Scientist: One arginine stands out on this target, a ribonuclease HI family protein from bacteria. It sits between two serines at the start of a helix, a positive charge beside a largely greasy surface. The binder is an 82-residue minibinder. Here are the two sequences.

Target: MRVLKIYLDGASSGNPGEAGYGFLIKDEKDNILAGKSGYIGRTTCNVAEYTALILALQEARKFNPDLVEIYTDSQLIVEQISGRYKVNSRSLKALHQKALSLLSDFTSFTVKRIPRSQNKEADKLATSAIKGHRKKVKGEVRDDPHKRR

Starting binder: QDEEEERFDTLLYFILYVLEFIAKKKKEDKEKAVKIFRRILREYKKEEVESVLRIAELIMDEEEKEKFKELMKRAIEEEKKR

Structure prediction before any mutation:
């Protein structure tokens, strides 16, 4: 039986504002199996959180798990995925439906809210992605694969 | 602020709706997707569209990205010929 633990966060500097995502996929023993972060674009906090969820689920499918345990500090995501909160925004309805479709491909899943203090790794991934984008836009470019001198 | 957020929400919805057409892979849904893209190009500024497209590109798999780009290019070319 393969269990994945997913920690995810979406961050935005405004509503809307510059936004990023971050997630970590760990095994039952908390070994990191995968981690990703990236700049999303200008969006709202809730859209950023759903984007992080969707991207994390897509990555988790590559491991073909039996159970996916999802941890987020977003109360909205937890309650909307569980069916306890209505989804009123049209874009959030669409993102919610995509997340449910991805979740339906797993044998089993759980979604749990955790305090922000227990989600710092995912938060740092998300916020660092925003900072990295700002440096790239200002013309500061690392000498690495996505840029030259 | 509230007006900007609602305008953003509507545009993102249109883009995500197109993704559903692509995922269904039906021929008639491709034509519907092009019509939606053309409406977006008429009604929204380039900067607004680019901001939302980044979100869509992040959540698409590689096959979906290629189809999305193909349909977008069709919409752009058809609008130029109007």
């Amino acid at each position: 039986m393969r269990v994945l633990k997913i920690y995810l966060d979406g961050a935005s500097s405004g509503n809307p504002g510059e936004a990023g995502y971050g997630f970590l996929i760990k095994d039952e023993k908390d070994n990191i199996l995968a981690g990703k972060s990236g700049y999303i674009g200008r969006t709202t906090c809730n859209v950023a959180e759903y984007t992080a969820l969707i991207l994390a689920l897509q990555e988790a499918r590559k491991f073909n798990p039996d159970l996916v345990e999802i941890y987020t500090d977003s109360q909205l995501i937890v309650e909307q995925i569980s069916g306890r909160y209505k989804v009123n925004s049209r874009s959030l309805k669409a993102l919610h439906q995509k997340a449910l479709s991805l979740l339906s491909d797993f044998t089993s899943f759980t979604v749990k809210r955790i305090p922000r203090s227990q989600n710092k790794e995912a938060d740092k991934l998300a916020t660092s992605a925003i900072k990295g984008h700002r440096k790239k836009v200002k013309g500061e470019v690392r000498d690495d694969p996505h840029k030259r001198r | 602020q509230d007006e900007e957020e609602e305008r953003f929400d509507t545009l993102l919805y249109f883009i995500l709706y197109v993704l559903e057409f692509i995922a269904k892979k039906k021929k008639e849904d491709k034509e519907k997707a092009v019509k939606i893209f053309r409406r977006i190009l008429r009604e929204y500024k380039k900067e607004e569209v680019e901001s939302v497209l980044r979100i869509a590109e992040l959540i698409m798999d590689e096959e979906e990205k290629e189809k999305f780009k193909e349909l977008m290019k069709r919409a752009i070319e058809e609008e130029k010929k109007r």

Colleague: That arginine is the target's Arg90, between Ser89 and Ser91. Nearby lie greasy helix residues such as Val47, Ile54 and Leu95, and a strand edge with Tyr39, Ile40 and Arg42. The binder faces all this with its helices 1 and 3. Everything we discuss, shapes and outcomes alike, is a structural model's likely but unverified prediction.

Scientist: The starting design is the first reference, then. Take the binder's helix 1: do the edits glutamate 4 to glutamine and aspartate 9 to serine weaken binding?

Colleague: No, predicted binding looks about the same. In the reference, Glu4 forms a salt bridge with the target's Arg42 and rests on Pro16, while Asp9 hydrogen-bonds to Ser89 and Ser91. Gln4 and Ser9 hold no steady contact. Glutamine lacks the charge for a salt bridge, but the contacts don't explain why these losses cost so little. The reference stays.

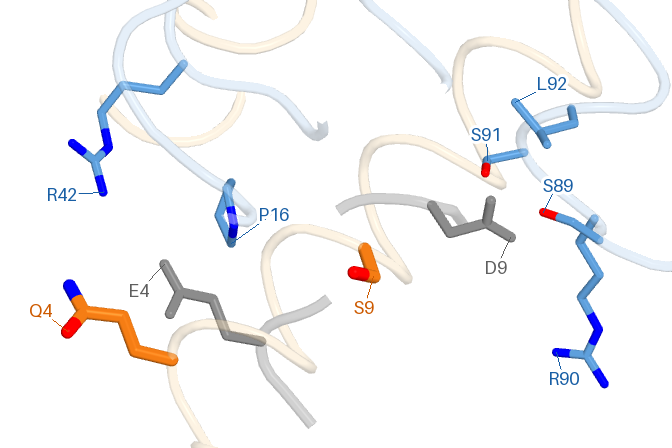
Close-up of glutamate 4 to glutamine and aspartate 9 to serine, with old side chains gray, new ones orange and the target's Pro16, Arg42, Ser89, Arg90, Ser91 and Leu92 blue. Throughout, dashed lines are the polar contacts of just the one model drawn; the discussion ignores those that don't recur across predictions.

Scientist: How is the favourability of binding affected by threonine 10 to alanine, leucine 12 to valine and, on helix 3, isoleucine 59 to phenylalanine?

Colleague: It is predicted to go down. Thr10 hydrogen-bonds to Arg90, and Ala10 only grazes it. Leu12 touches Val47 and Ser91, and Val12 keeps just Ser91. Phe59 reaches more of the target than Ile59, including Thr51 and Leu95, but the hydrogen bond from residue 59's backbone to Gln58 disappears. Perhaps the added greasy contact doesn't repay the losses, though three edits together can't be separated. The reference stays.

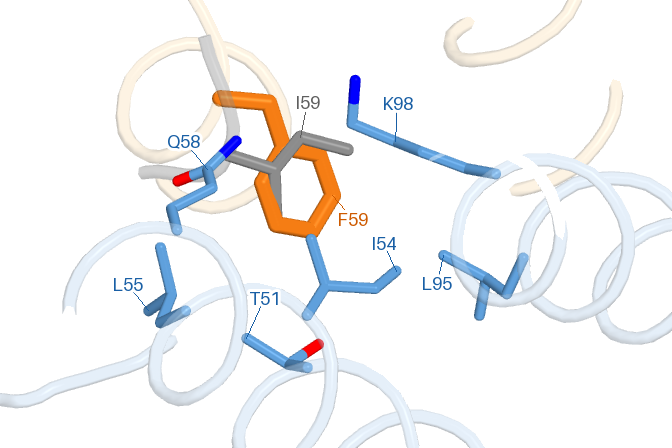
Close-up of isoleucine 59 to phenylalanine, with the target's Thr51, Ile54, Leu55, Gln58, Leu95 and Lys98.

Scientist: Do glutamate 5 to lysine, on helix 1, and leucine 58 to methionine, on helix 3, damage binding?

Colleague: They don't; binding is predicted to hold steady. Glu5 lies against Thr44, and Lys5 shifts to Asn15. Leu58 covers Ile40 and Leu55, whereas Met58 covers Ile40 and Tyr21. Methionine is also greasy and similar in size, which probably lets it trade one neighbour for another. The reference is unchanged.

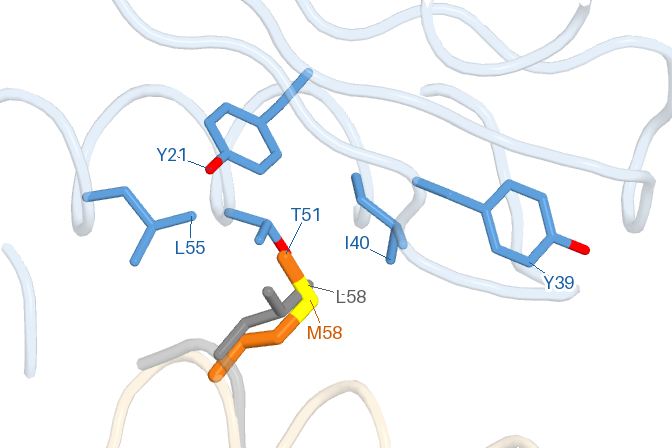
Close-up of leucine 58 to methionine, with the target's Tyr21, Tyr39, Ile40, Thr51 and Leu55.

Scientist: My supervisor wants this one checked: with leucine 58 to phenylalanine and isoleucine 59 to glutamate, is the binder better than the reference?

Colleague: No, it's predicted to be far poorer. Leu58 sits on Ile40 and Leu55, and Ile59 on Ile54. With both edits, the model no longer places the binder with any confidence, so there are no new contacts to read. A likely reason is glutamate's charge landing among greasy residues, but Phe58 may share the blame. Neither edit is kept.

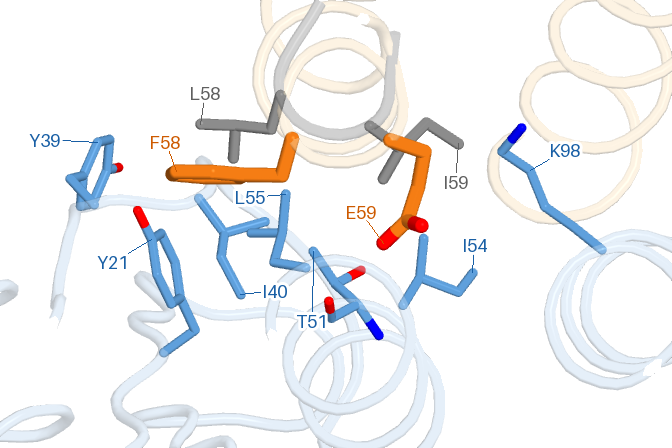
Close-up of leucine 58 to phenylalanine and isoleucine 59 to glutamate, the variant laid onto the earlier design's pose, with the target's Tyr21, Tyr39, Ile40, Thr51, Ile54, Leu55 and Lys98.

Scientist: Still on helix 3, are serine 51 to glutamate and isoleucine 55 to leucine a gain or a loss?

Colleague: Seemingly neither; the prediction is a wash. Ser51's side chain hydrogen-bonds to the backbone of Arg42. Glu51 keeps that bond and also lies along Arg42, while Leu55 stays on Ile40 as Ile55 did. Leucine and isoleucine are equally greasy and the same size, which fits the small effect. The reference stays.

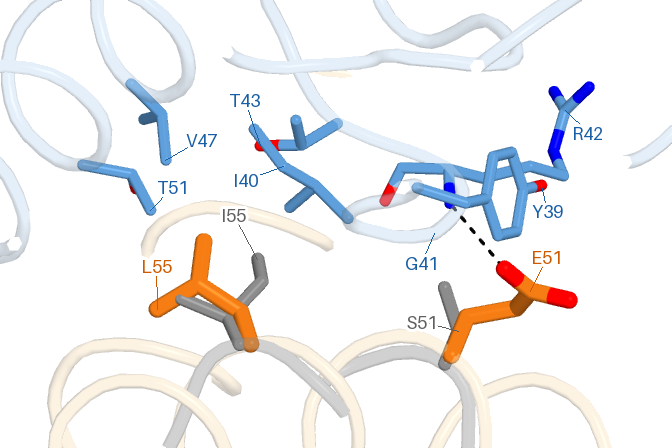
Close-up of serine 51 to glutamate and isoleucine 55 to leucine, with the target's Tyr39, Ile40, Gly41, Arg42, Thr43, Val47 and Thr51.

Scientist: Do arginine 54 to alanine and leucine 58 to valine, both on helix 3, weaken binding?

Colleague: Yes, the model expects them to. Arg54 lies over Tyr39 and Ile40; Ala54 only skims Ile40. Val58 keeps Leu55 but loses Ile40. Both new side chains are shorter, so Ile40 is probably left poorly covered. The trial doesn't say which edit matters more, and the reference stays.

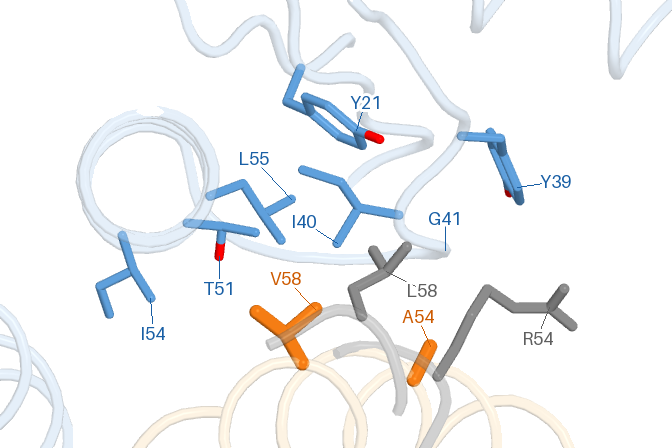
Close-up of arginine 54 to alanine and leucine 58 to valine, with the target's Tyr21, Tyr39, Ile40, Gly41, Thr51, Ile54 and Leu55.

Scientist: Back on helix 1, what do tyrosine 13 to glycine and phenylalanine 14 to tyrosine do to the favourability of binding?

Colleague: It is predicted to go up, so both edits carry forward into a new reference. The contacts don't explain it. Tyr13 rests on Arg90, and Gly13 barely meets it. Residue 14 has no steady contact before or after. Phe8 gains Arg42, but it did so in earlier trials that brought no improvement.

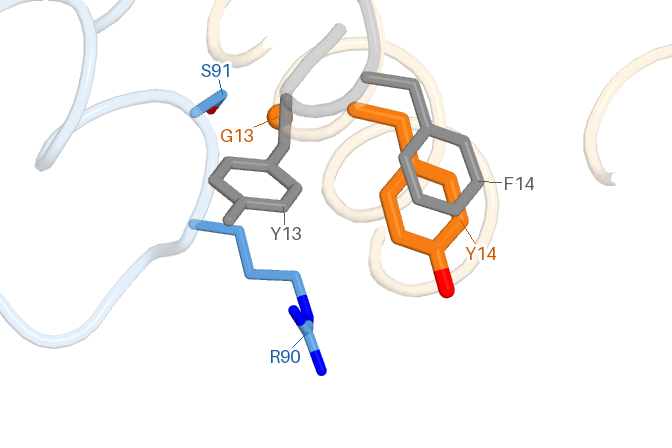
Close-up of tyrosine 13 to glycine and phenylalanine 14 to tyrosine, with the target's Arg90 and Ser91.

Scientist: Against that new reference, do glutamate 20 to valine, on helix 1, and isoleucine 59 to lysine damage binding?

Colleague: They do; binding is predicted to suffer badly, and the binder loses its confident placement. Glu20 had only a faint contact with Gln97. Ile59 had more to lose: contact with Ile54 and Lys98, plus its backbone hydrogen bond to Gln58. Lysine would bring a positive charge close to Lys98, a plausible cause, though the edits weren't tried apart. The reference stays.

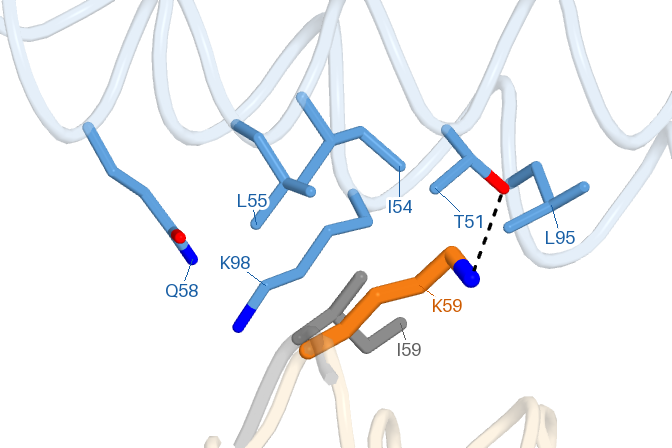
Close-up of isoleucine 59 to lysine, with the target's Thr51, Ile54, Leu55, Gln58, Leu95 and Lys98.

Scientist: Next, tyrosine 14 to arginine, serine 51 to leucine and arginine 54 to tyrosine. Is this version a better binder than the reference?

Colleague: No, they're predicted to be on par. Arg14 just brushes Arg90, and Leu51 loses Ser51's light touch on Arg42. Arg54 had only faint contact with the strand here, while Tyr54 settles on Tyr39, Ile40 and Gly41. Elsewhere, Glu64 gains a salt bridge with Lys98 and Phe8 loses Arg42. Tyrosine's large aromatic ring may offset losses elsewhere. The reference is unchanged.

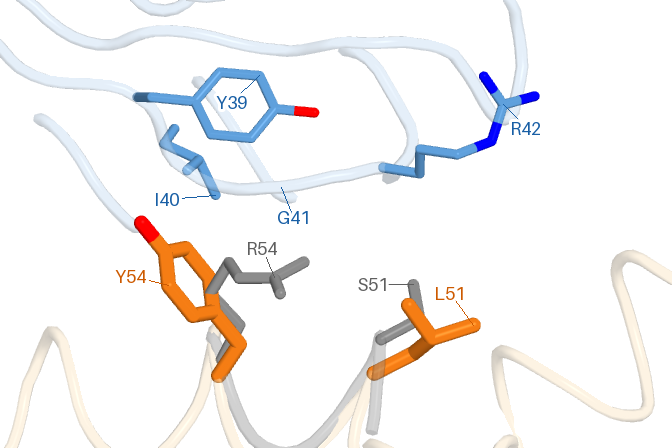
Close-up of serine 51 to leucine and arginine 54 to tyrosine, with the target's Tyr39, Ile40, Gly41 and Arg42.

Scientist: And glutamate 4 to tyrosine with glutamate 64 to glutamine, on helix 4: gain or loss?

Colleague: Seemingly neither, by the prediction. Glu4 has a salt bridge with Arg42; Tyr4 gives that up and lies on Pro16 instead. Glu64's slight contact with Lys98 vanishes. Aromatic contact with proline may make up for the lost charge pairing. The reference stays.

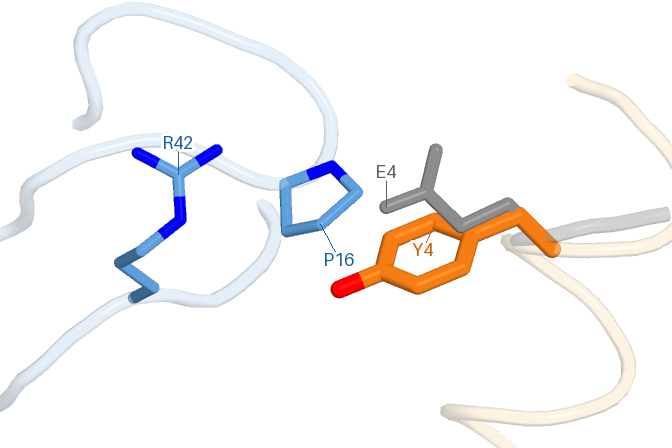
Close-up of glutamate 4 to tyrosine, with the target's Pro16 and Arg42.

Scientist: Do glutamine 1 to serine, in the leading loop, and valine 49 to isoleucine, on helix 3, weaken binding?

Colleague: No, they are predicted to strengthen it, and both join the reference. Neither position has a steady target contact before or after, so the contacts give no clear reason. Glu64 does gain a salt bridge with Lys98, but the same bridge appeared in an earlier trial that came out level.

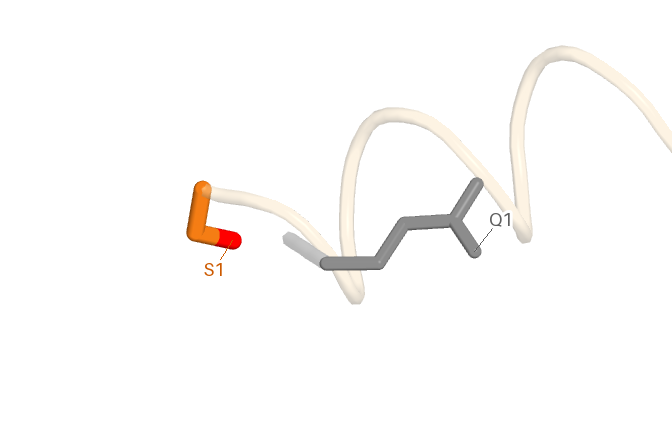
Close-up of glutamine 1 to serine, the old binder laid onto the new pose, with no target residue close enough to be drawn.

Scientist: With those two in place, how do glutamate 5 to histidine and leucine 16 to valine, both on helix 1, affect favourability?

Colleague: It is predicted to go down. Glu5 touches Thr44, and His5 moves to Asn15. Leu16 covers Ser91, Ala94 and Leu95; Val16 loses Ser91. Valine is shorter, so it probably fills this greasy spot less well, even though Arg54 now gains Ile40. The edits aren't separated, and the reference stays.

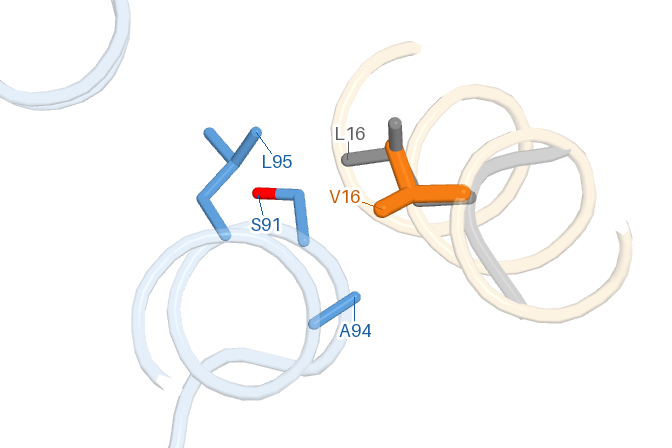
Close-up of leucine 16 to valine, with the target's Ser91, Ala94 and Leu95.

Scientist: Do aspartate 9 to glycine, tyrosine 14 to arginine and leucine 16 to valine damage binding?

Colleague: They do; binding is predicted to weaken. Asp9's side chain hydrogen-bonds to Ser89, Ser91 and the backbone of Arg90 and Ser91. Glycine has no side chain to do that. Arg14 loses Tyr14's light touch on Arg90, and Val16 loses Ser91 and Leu95. Helix 3 suffers too: Leu58 leaves Ile40, and Ile59 loses both Ile54 and its bond to Gln58. The blame can't be divided, and the reference stays.

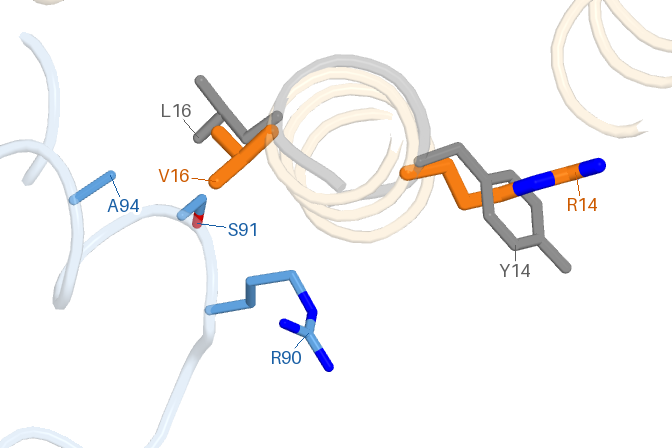
Close-up of tyrosine 14 to arginine and leucine 16 to valine, the old binder laid onto the new pose, with the target's Arg90, Ser91 and Ala94.

Scientist: Now threonine 10 to aspartate, isoleucine 55 to valine and glutamate 57 to leucine, the last two on helix 3. Better than the reference?

Colleague: Yes, it's the better binder by prediction, and all three edits carry forward. Thr10 merely rests against Arg90, whereas Asp10 forms a salt bridge with it. Opposite charges make that a reasonable explanation, though not an isolated one. Val55 keeps Ile40 and Thr43, and residue 57 touches nothing steadily either way. Phe8 also gains Val47, and Tyr14 gains Arg90.

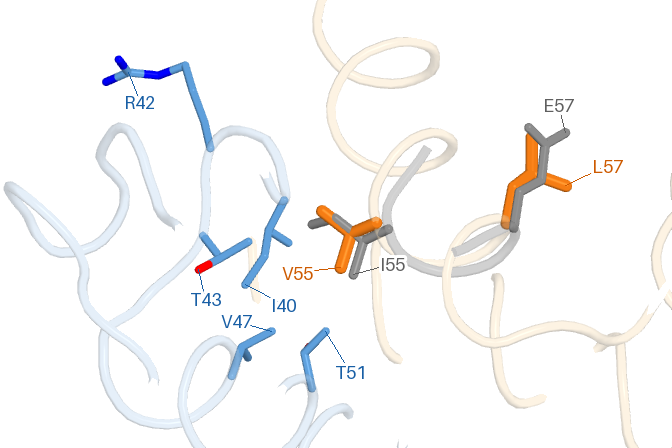
Close-up of isoleucine 55 to valine and glutamate 57 to leucine, with the target's Ile40, Arg42, Thr43, Val47 and Thr51.

Scientist: From there, are glutamate 4 to methionine, glutamate 5 to lysine and arginine 54 to tyrosine a gain or a loss?

Colleague: Seemingly a loss, by the prediction. Glu4 sits on Pro16, and Met4 holds nothing. Glu5 touches Asn15 and Thr44, and Lys5 keeps only Asn15. Tyr54 holds Tyr39 and Ile40 as Arg54 did, and adds Gly41. The weakness therefore seems likelier to come from the start of helix 1, but that is only an inference. The reference stays.

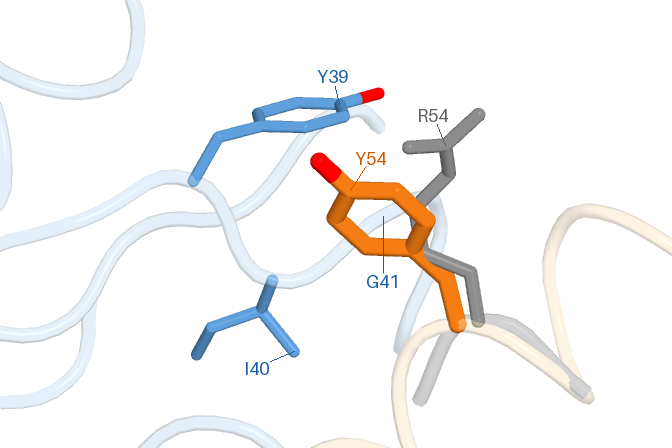
Close-up of arginine 54 to tyrosine, with the target's Tyr39, Ile40 and Gly41.

Scientist: Do aspartate 9 to tyrosine, tyrosine 14 to tryptophan and isoleucine 59 to glutamine weaken binding?

Colleague: Yes, drastically, according to the model. Tyr9 drops Asp9's hydrogen bonds and sits on Thr44 and Val47, contacts that Phe8 loses. Trp14 stays on Arg90. Gln59 hydrogen-bonds to Thr51 but loses Ile54, Lys98 and the backbone bond to Gln58. Polar glutamine probably suits this greasy area poorly, though the edits came together. None is kept.

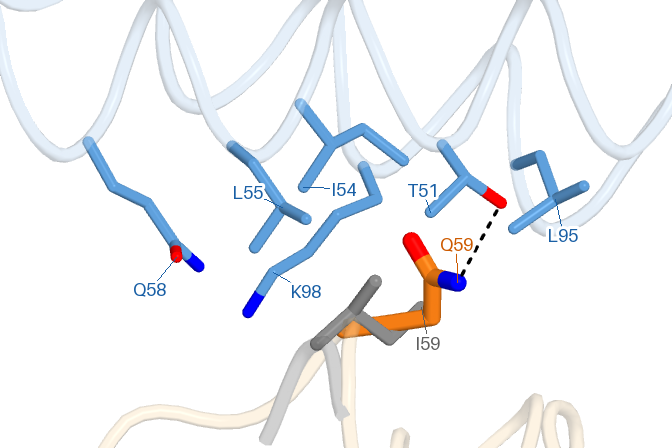
Close-up of isoleucine 59 to glutamine, with the target's Thr51, Ile54, Leu55, Gln58, Leu95 and Lys98.

Scientist: What about favourability with isoleucine 59 to valine and arginine 82 to glutamine, in the tail loop?

Colleague: It is predicted to be unaffected. Val59 stays on Ile54, exchanges Lys98 for Thr51 and Leu95, and keeps the backbone hydrogen bond to Gln58. Residue 82 has no steady contact in either form. Valine is compact and greasy like isoleucine, which fits the level result. The reference stays.

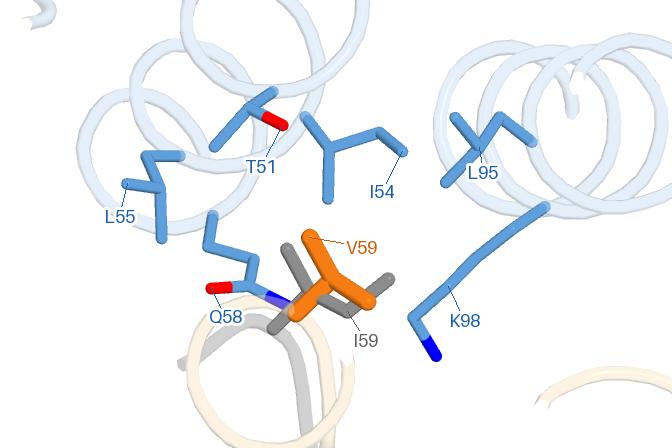
Close-up of isoleucine 59 to valine, with the target's Thr51, Ile54, Leu55, Gln58, Leu95 and Lys98.

Scientist: Do arginine 54 to lysine and isoleucine 59 to threonine damage binding?

Colleague: They don't; predicted binding is stable. Lys54 only skims Ile40, where Arg54 covers Tyr39 and Ile40. Thr59 still touches Ile54, and its backbone hydrogen-bonds to Gln58 and now Lys98 too. Threonine is small and only mildly polar, so the site probably tolerates it. The reference stays.

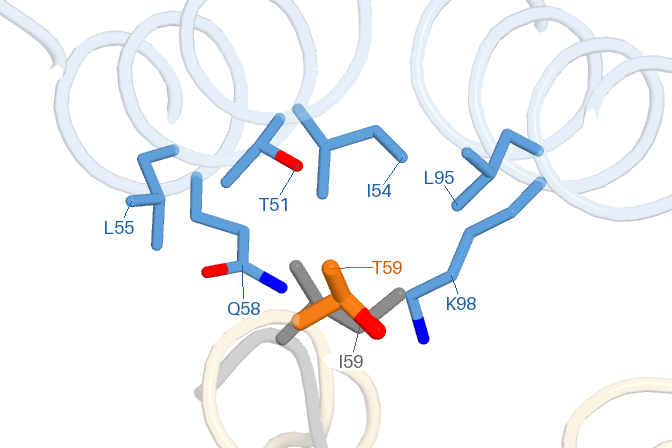
Close-up of isoleucine 59 to threonine, with the target's Thr51, Ile54, Leu55, Gln58, Leu95 and Lys98.

Scientist: And phenylalanine 8 to asparagine, isoleucine 59 to tyrosine and glutamate 64 to tryptophan: is that a better binder than the reference?

Colleague: No, it's predicted to be a far poorer one. Phe8 covers Pro16, Thr43, Thr44 and Val47. Asn8 keeps only Pro16, adding a hydrogen bond to Arg42's backbone. Tyr59 gains Thr51 and Leu95 but loses the backbone bond to Gln58, and Trp64 loses the salt bridge with Lys98. Small, polar asparagine is a likely poor substitute for phenylalanine's greasy ring, but the trial doesn't isolate it.

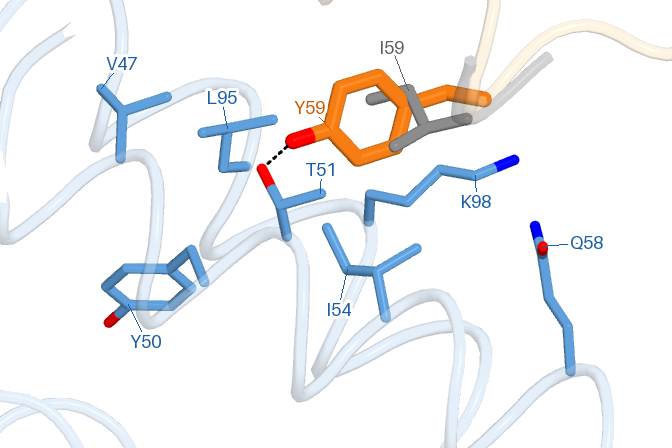
Close-up of isoleucine 59 to tyrosine, with the target's Val47, Tyr50, Thr51, Ile54, Gln58, Leu95 and Lys98.

Scientist: So which design is the overall best?

Colleague: The reference that came from the aspartate 10 trial. It carries serine 1, aspartate 10, glycine 13, tyrosine 14, isoleucine 49, valine 55 and leucine 57, and is predicted to bind far better than the starting design.

Best design: SDEEEERFDDLLGYILYVLEFIAKKKKEDKEKAVKIFRRILREYKKEEIESVLRVALLIMDEEEKEKFKELMKRAIEEEKKR

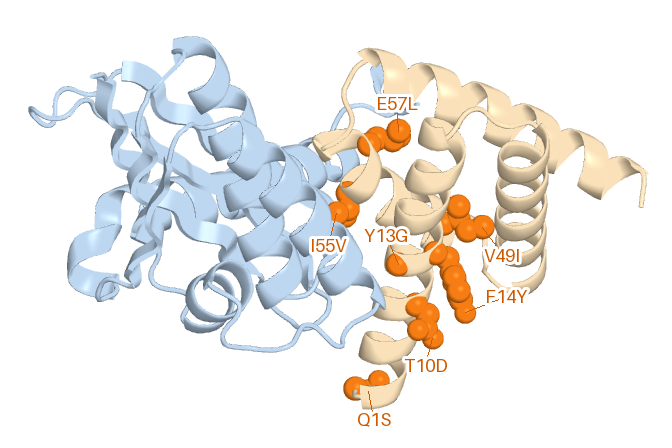
The whole final complex, target pale blue and binder pale orange, with the side chains that differ from the start as orange spheres.

Scientist: What does this target want from a binder, then?

Colleague: The predictions favor a greasy core with charges around it. At 59, they favor a compact residue: isoleucine, valine and threonine hold up, and all keep the backbone bond to Gln58. Phenylalanine, tyrosine, glutamine, glutamate and lysine all appear in weaker designs, always alongside other edits. At 58, leucine or methionine suits Ile40 better than valine or phenylalanine. Leucine looks preferable to valine at 16, and perhaps at 12. Phenylalanine at 8 seems worth keeping, though only asparagine was tried there.

Scientist: And the charged positions?

Colleague: Aspartate at 10 suits Arg90, and glutamate at 64 can pair with Lys98, though glutamine there came out level. Aspartate at 9 makes many hydrogen bonds; serine was tolerated, while glycine and tyrosine came in weaker designs. Position 54 accepts arginine, lysine or, less certainly, tyrosine, but alanine looks too small. Above all, avoid putting charge or bulk at 59. Some gains, such as those with glycine 13 or serine 1, have no explanation in the contacts, so they are weaker guides for another design.